Tuning a minibinder against GTP cyclohydrolase 1

A tyrosine projects from a strand of GTP cyclohydrolase 1, from Actinomycetota, in the middle of the site considered here. To one side lies a helix with several charged residues, and to the other a loop containing methionine. Every structure and binding effect described below is predicted by computation, and none is measured.

Target sequence: MYAEIFGGVEQNPAEELEVTFEAGHDEMVMVRDIPLYSACEHHLTPFIGKAHVAYIPNDDGRITGLSKLARVVDGFAKRPQVQERLTTQVADAIESILQPRGVLVVVEAEHLCMSMRGVRKPGTLTVTSAVRGLFRDDPRTRAEGMAFIHGR

Starting binder, a helical design of 92 residues: GGLDRFLRYLGDVVRTASYYADEDEDYGERGERFFRLIARWLVRVLRRDPDAREIVREFIRFFERFLRRNPDLNPEIRRAIERFIRILRRNL

Here is the predicted structure of the unmutated complex.
Amino acid sequence: MYAEIFGGVEQNPAEELEVTFEAGHDEMVMVRDIPLYSACEHHLTPFIGKAHVAYIPNDDGRITGLSKLARVVDGFAKRPQVQERLTTQVADAIESILQPRGVLVVVEAEHLCMSMRGVRKPGTLTVTSAVRGLFRDDPRTRAEGMAFIHGR
Amino acid sequence: GGLDRFLRYLGDVVRTASYYADEDEDYGERGERFFRLIARWLVRVLRRDPDAREIVREFIRFFERFLRRNPDLNPEIRRAIERFIRILRRNL
Repeated sequence: MYAEIFGGVEQNPAEELEVTFEAGHDEMVMVRDIPLYSACEHHLTPFIGKAHVAYIPNDDGRITGLSKLARVVDGFAKRPQVQERLTTQVADAIESILQPRGVLVVVEAEHLCMSMRGVRKPGTLTVTSAVRGLFRDDPRTRAEGMAFIHGR
Repeated sequence: GGLDRFLRYLGDVVRTASYYADEDEDYGERGERFFRLIARWLVRVLRRDPDAREIVREFIRFFERFLRRNPDLNPEIRRAIERFIRILRRNL
């Protein structure tokens, strides 16, 4: 059995977003609880959790397929990573390709360690976020997005 | 304690991944990678500290129950978990 854990290193996940369609939709689009797993680039220890991704379509009403958002997350996760960078890369990919009025990306994950004591008493969930456009500029929009995630 | 909470969280992530895999075959492959990552990590912990055998047994027991309680899991996810359990048992 081969560990091709990092099959995403040679991929450009933003390409998943290049296939779009017009839906006439200008409200927030969110996919919650996208399964996330990756490895810390320093020690290759796992971090495991969930990603929550939202955007607000621009005036063209263009949206992407909801599974495509999850594939973007997975593509960036399939490489040695830093959680903060993973979060930013997903937000930048969505912003660049869809040019939406706003992007919200939240990643929550537990980072595992090599010591047995750490496994028995795991640390807190590490939460990182990236906001663009309306989610950055309008606190009401950001608060609505965070409420939809049911952040803990 | 904390391991029980972590295993429940992990189970929630896996159920969601199974749901995604039903609609998108890439999530089946993702599940296989997911469990290989965890298996590799647990084997590394065992090599450093043989007292981790009890932790590995807790993972096995949890996922054996998980398979029984979730009969409708995506087949690729189910196979990934079954392989994961076999790898862990082999290393005990």

Each candidate carries mutations in the binder and is compared with the parent, the best design so far.

1. What does F34Y do in helix 2, where the phenylalanine rests against the target's Y37 and I48? The candidate ranks worse. No reliable pose emerges, so the new contacts are unknown, but a hydroxyl may be hard to accommodate in this largely nonpolar spot.

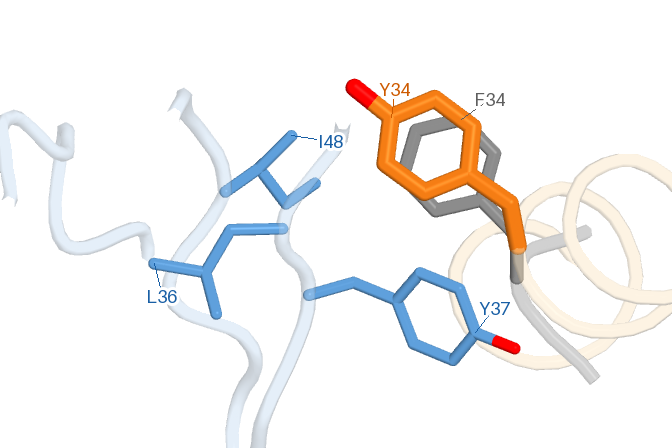
F34Y near target L36, Y37 and I48, with the old side chain gray, the new one orange and the target's residues blue. Here and below, any dashes link polar atoms that lie close in one sampled model; some don't hold up in repeat predictions, and the text doesn't count them.

2. How does D24N+F34Y fare, altering the same phenylalanine along with a loop aspartate that forms a salt bridge to target R71? It underperforms in silico, again with an uncertain pose. Asparagine lacks the charge for that bridge, but F34Y is already unfavorable alone, so the effect of D24N is unclear.

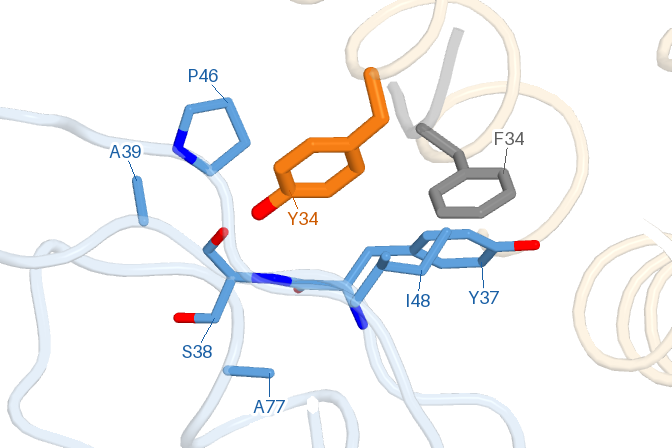
F34Y, from the pair, among target Y37, P46 and I48.

3. Y20 in helix 1 leans on target P35; what follows from Y20V? Predicted affinity increases greatly, and this becomes the parent. The valine meets target L66 and A70, while binder Y19 also reaches L66 and binder Y9 gains a hydrogen bond to target E108. A compact nonpolar side chain probably lets helix 1 settle against the target's helix.

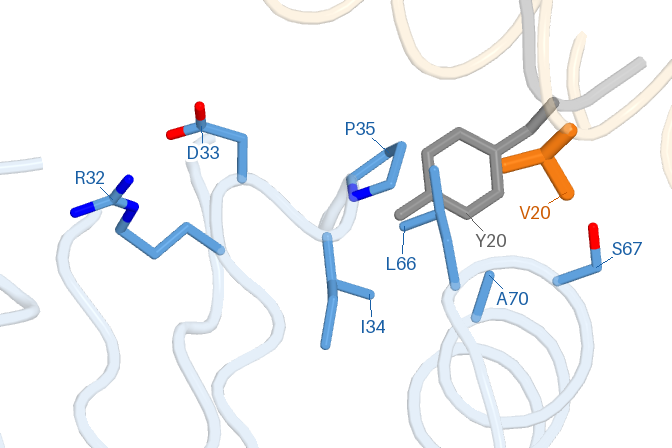
Y20V with target P35, L66, S67 and A70.

4. What about T16V+R30V? T16 in helix 1 touches target P35, while R30 in helix 2 makes a backbone hydrogen bond with target Y37 and a salt bridge with D74, close to the positive K78. The calculation favors the pair, and both are kept. V16 stays on P35 and V30 lies against Y37. Better nonpolar packing or relief of charge repulsion could be responsible, but neither mutation is tested alone.

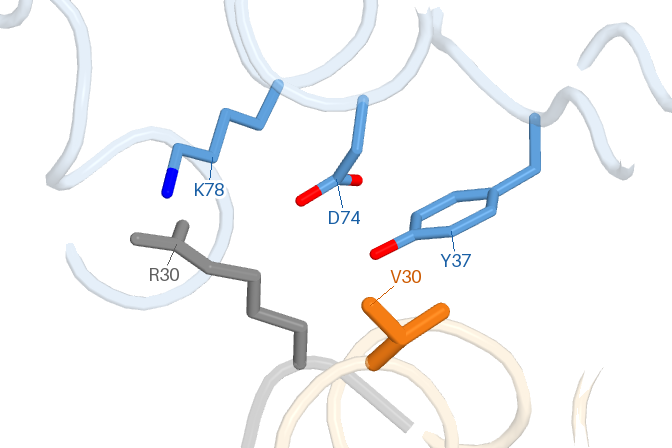
R30V beside target Y37, D74 and K78.

5. R33 in helix 2 hydrogen-bonds to target Y37, touches K78 and pairs with D74; does the charge reversal R33E matter? The ranking hardly moves, and the parent stays. Glutamate gives up those contacts and sits near the negative D74, while binder V30 picks up packing on that residue. The salt bridge appears dispensable.

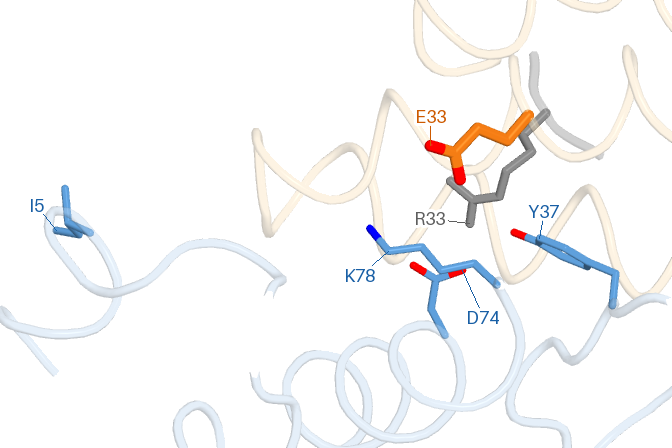
R33E near target Y37, D74 and K78.

6. What happens with A17S, at a helix 1 alanine that contacts target P35? This candidate ranks better and is carried forward. Serine keeps P35 and adds packing and a hydrogen bond to target Y37, which binder R33 releases. The likely benefit is a polar partner for the tyrosine with very little added bulk.

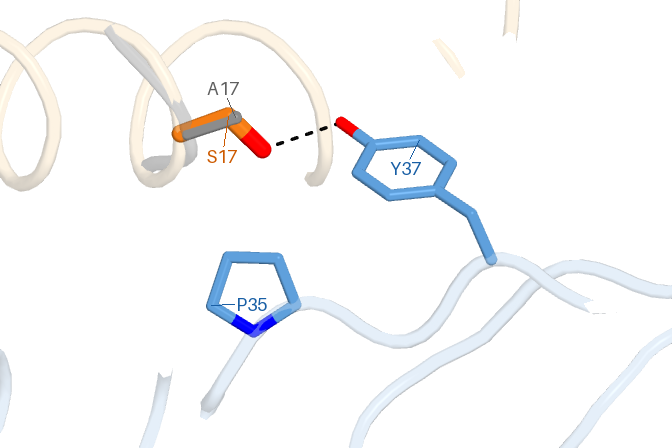
A17S beside target P35 and Y37, with the old binder laid onto the new pose.

7. Does N70Y make a difference, given that this loop asparagine has no lasting contact with the target? Predicted affinity decreases sharply. The tyrosine makes no lasting contact either, yet binder V20 loses target L66, S67 and A70. The effect seems indirect, perhaps through a change in the binder's own shape.

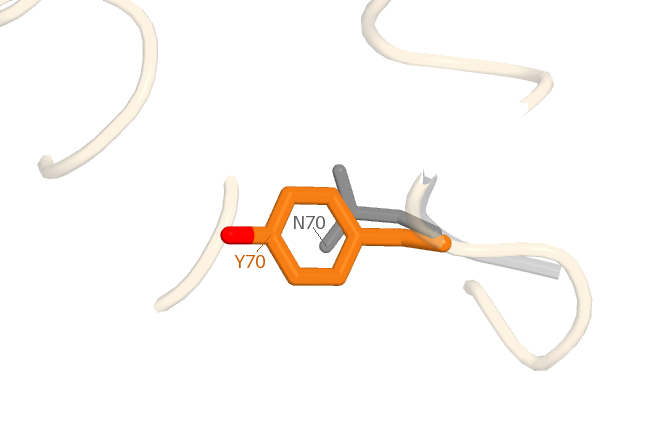
N70Y, with the old binder laid onto the new pose and no target residue close enough to draw.

8. How does Y19L+L73I compare, when Y19 in helix 1 touches target V9 and L66 and the loop residue L73 has no steady partner on the target? It ranks level with the parent and is not adopted. Neither new residue engages the target consistently, which suggests that the packing of Y19 is peripheral.

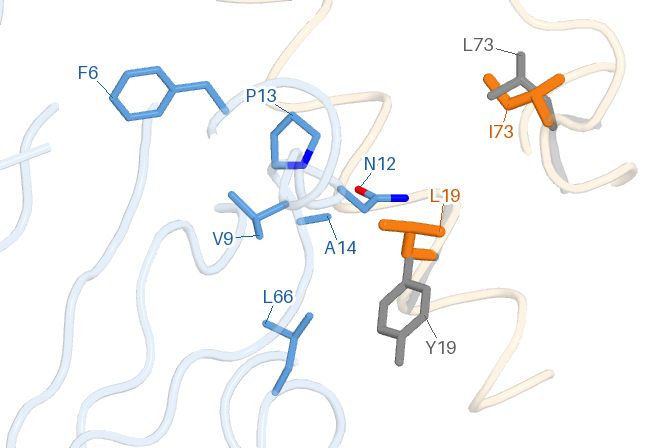
Y19L+L73I, with target F6, V9 and L66 among the residues drawn.

9. What comes of V20M+W41V? V20 sits against target L66, S67 and A70, while W41 in helix 2 covers target P46, L112, C113, M114 and V119 and hydrogen-bonds to the C113 backbone. The calculation strongly disfavors the pair. M20 touches P35 in place of the target's helix, and V41 retains only P46 and M114, without the hydrogen bond. Both patches are disturbed, so the loss cannot be assigned to either mutation.

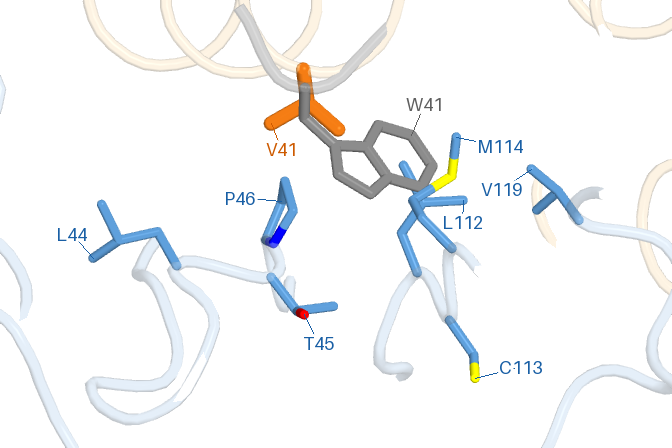
W41V among target P46, L112, C113, M114 and V119.

10. F34 still lies against target Y37 and I48, so what does F34V do? It outperforms the parent in silico and replaces it. Valine keeps Y37, binder I38 takes up the contact with I48, and binder Y27 reaches target D74. Together with the F34Y result, this suggests a tight space suited to a small nonpolar side chain.

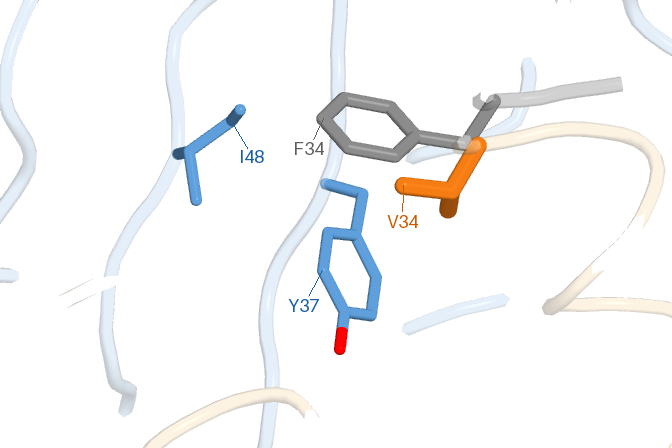
F34V beside target Y37 and I48.

11. What is the effect of V30M+R33Y, where V30 touches target Y37 and R33 pairs with target D74 and brushes K78? The pair ranks worse. Both new residues contact Y37 and K78, and M30 also reaches D74, but binder D24 and Y27 lose packing on target R71 and D74, respectively. Since R33E is tolerated, the combined bulk is a likelier cause than the missing salt bridge.

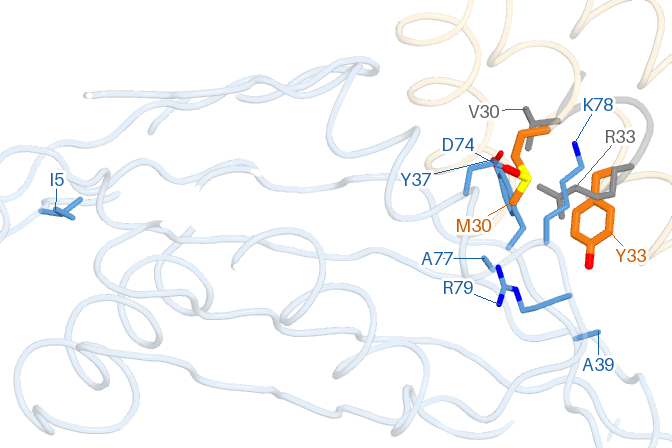
V30M+R33Y near target Y37, D74 and K78.

12. R48 in helix 2 lies along target M114; how is R48E received? Predicted affinity is essentially unchanged, and the parent stands. Glutamate only grazes the methionine, so neither this contact nor the positive charge seems to contribute much.

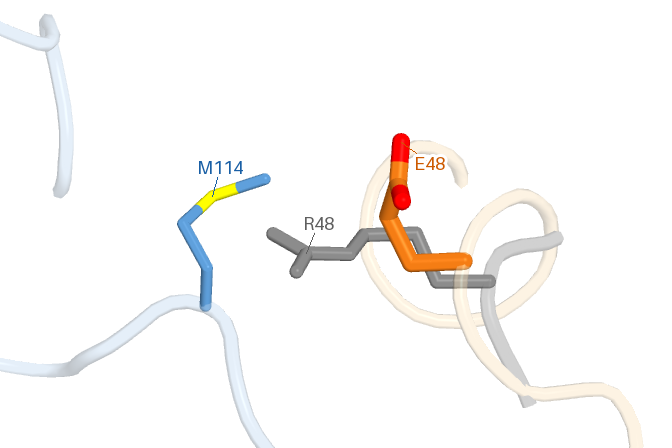
R48E next to target M114.

13. What does E23M do at a helix 1 position that hydrogen-bonds to target S67? The calculation shows no clear preference, and the mutation is set aside. Methionine rests against S67, and its packing may make up for the lost bond.

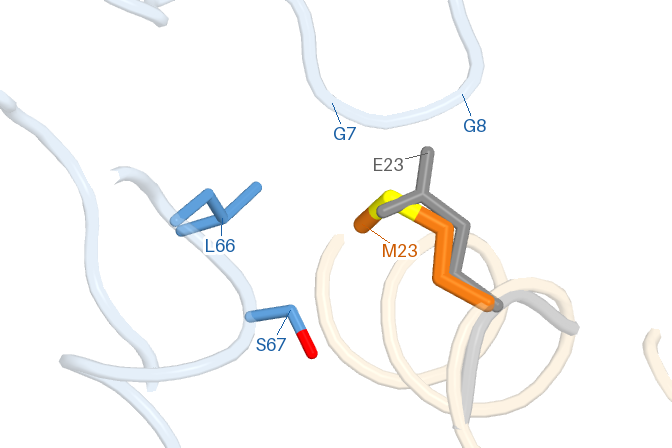
E23M near target L66 and S67.

14. D51 in helix 3 only skims target M116 and R120; what changes with D51W? The candidate underperforms in silico. Tryptophan makes just a glancing contact with target R117, while binder R48 loses target M114 and binder I55 loses R120. The large ring may unsettle its neighbors without finding a pocket of its own.

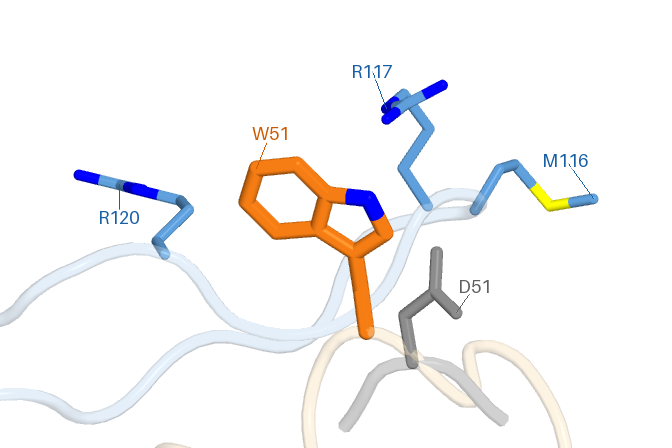
D51W near target M116, R117 and R120.

15. How does S17Y fare, replacing the serine that touches target P35 and hydrogen-bonds to Y37? It ranks far worse, and its pose cannot be modelled with confidence. Alanine and serine both fit here, so the aromatic ring is probably too large for the space.

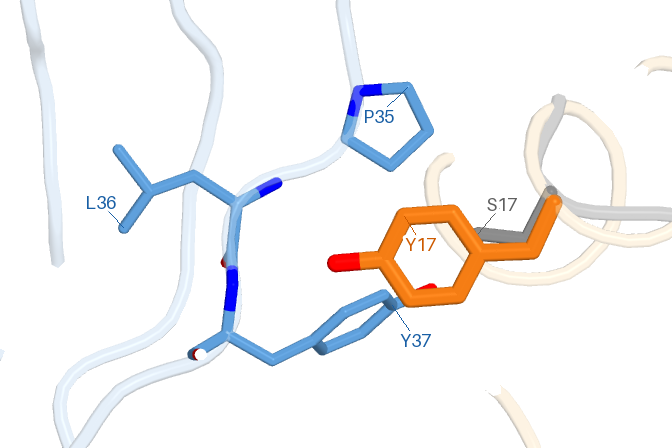
S17Y near target P35, L36 and Y37, with the variant laid onto the earlier design's pose.

16. What about E23F, at the glutamate bonded to target S67? Predicted affinity decreases steeply. Phenylalanine finds no stable contact, and binder V20 loses target S67 and A70. Methionine also removes the hydrogen bond without a penalty, so the rigid ring is the more plausible cause.

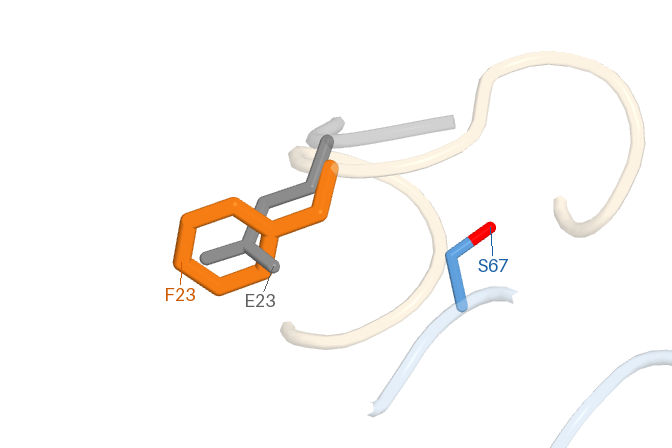
E23F beside target S67.

17. Where does V13F+R44A rank? V13 in helix 1 touches target P35, Y37 and K50, with a backbone hydrogen bond to Y37, while R44 in helix 2 bonds to the backbone of target H43 and lies on M114. The result is roughly a tie, and the parent is retained. F13 contacts target P35, L36, Y37 and I48, and binder D12 gains a salt bridge to K50. However, binder S17 loses Y37 and A44 scarcely reaches M114, so gains and losses may cancel.

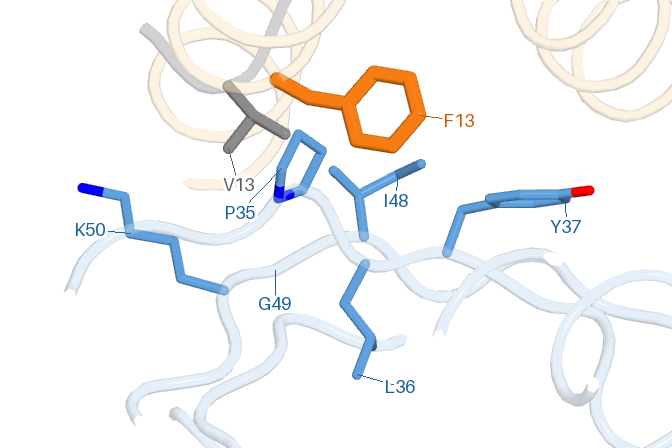
V13F among target P35, L36, Y37, I48 and K50.

The best design overall is candidate 10, which carries T16V+A17S+Y20V+R30V+F34V. It ranks far better than the starting binder, and its interface is predicted with confidence.

Final sequence: GGLDRFLRYLGDVVRVSSYVADEDEDYGEVGERVFRLIARWLVRVLRRDPDAREIVREFIRFFERFLRRNPDLNPEIRRAIERFIRILRRNL

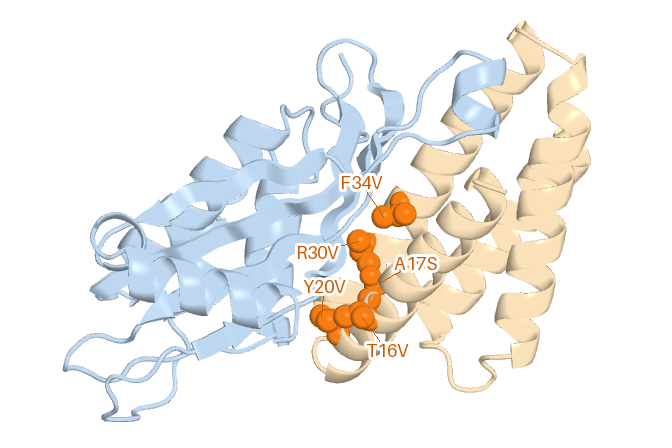
The final complex, with the target pale blue, the binder pale orange and the side chains that differ from the start as orange spheres.

The predictions favor compact side chains over the target's P35 and Y37 and the neighboring L66 and A70. On the binder, that means valine at 20 and 34, serine at 17 to hydrogen-bond with Y37, and valines at 16 and 30, which are supported only as a pair.

Elsewhere, the modelled interface rests on larger residues. Binder W41 covers target P46, L112 and V119, binder F6 and Y9 lie near target E110, and binder V45, A52 and I55 meet the nonpolar patch formed by target M114, M116 and V119. Binder R5 pairs with target E110, and binder D24 and D26 with target R71. None of these binder residues is tested by itself, whereas the charges at binder 33 and 48 can each be reversed with little predicted effect.

The calculations argue against aromatic residues at binder 17, 20, 23, 34 and 51, against enlarging 30 and 33 together, and against lengthening 20 while shrinking 41. They also disfavor tyrosine at binder 70, even though that position lies away from the target.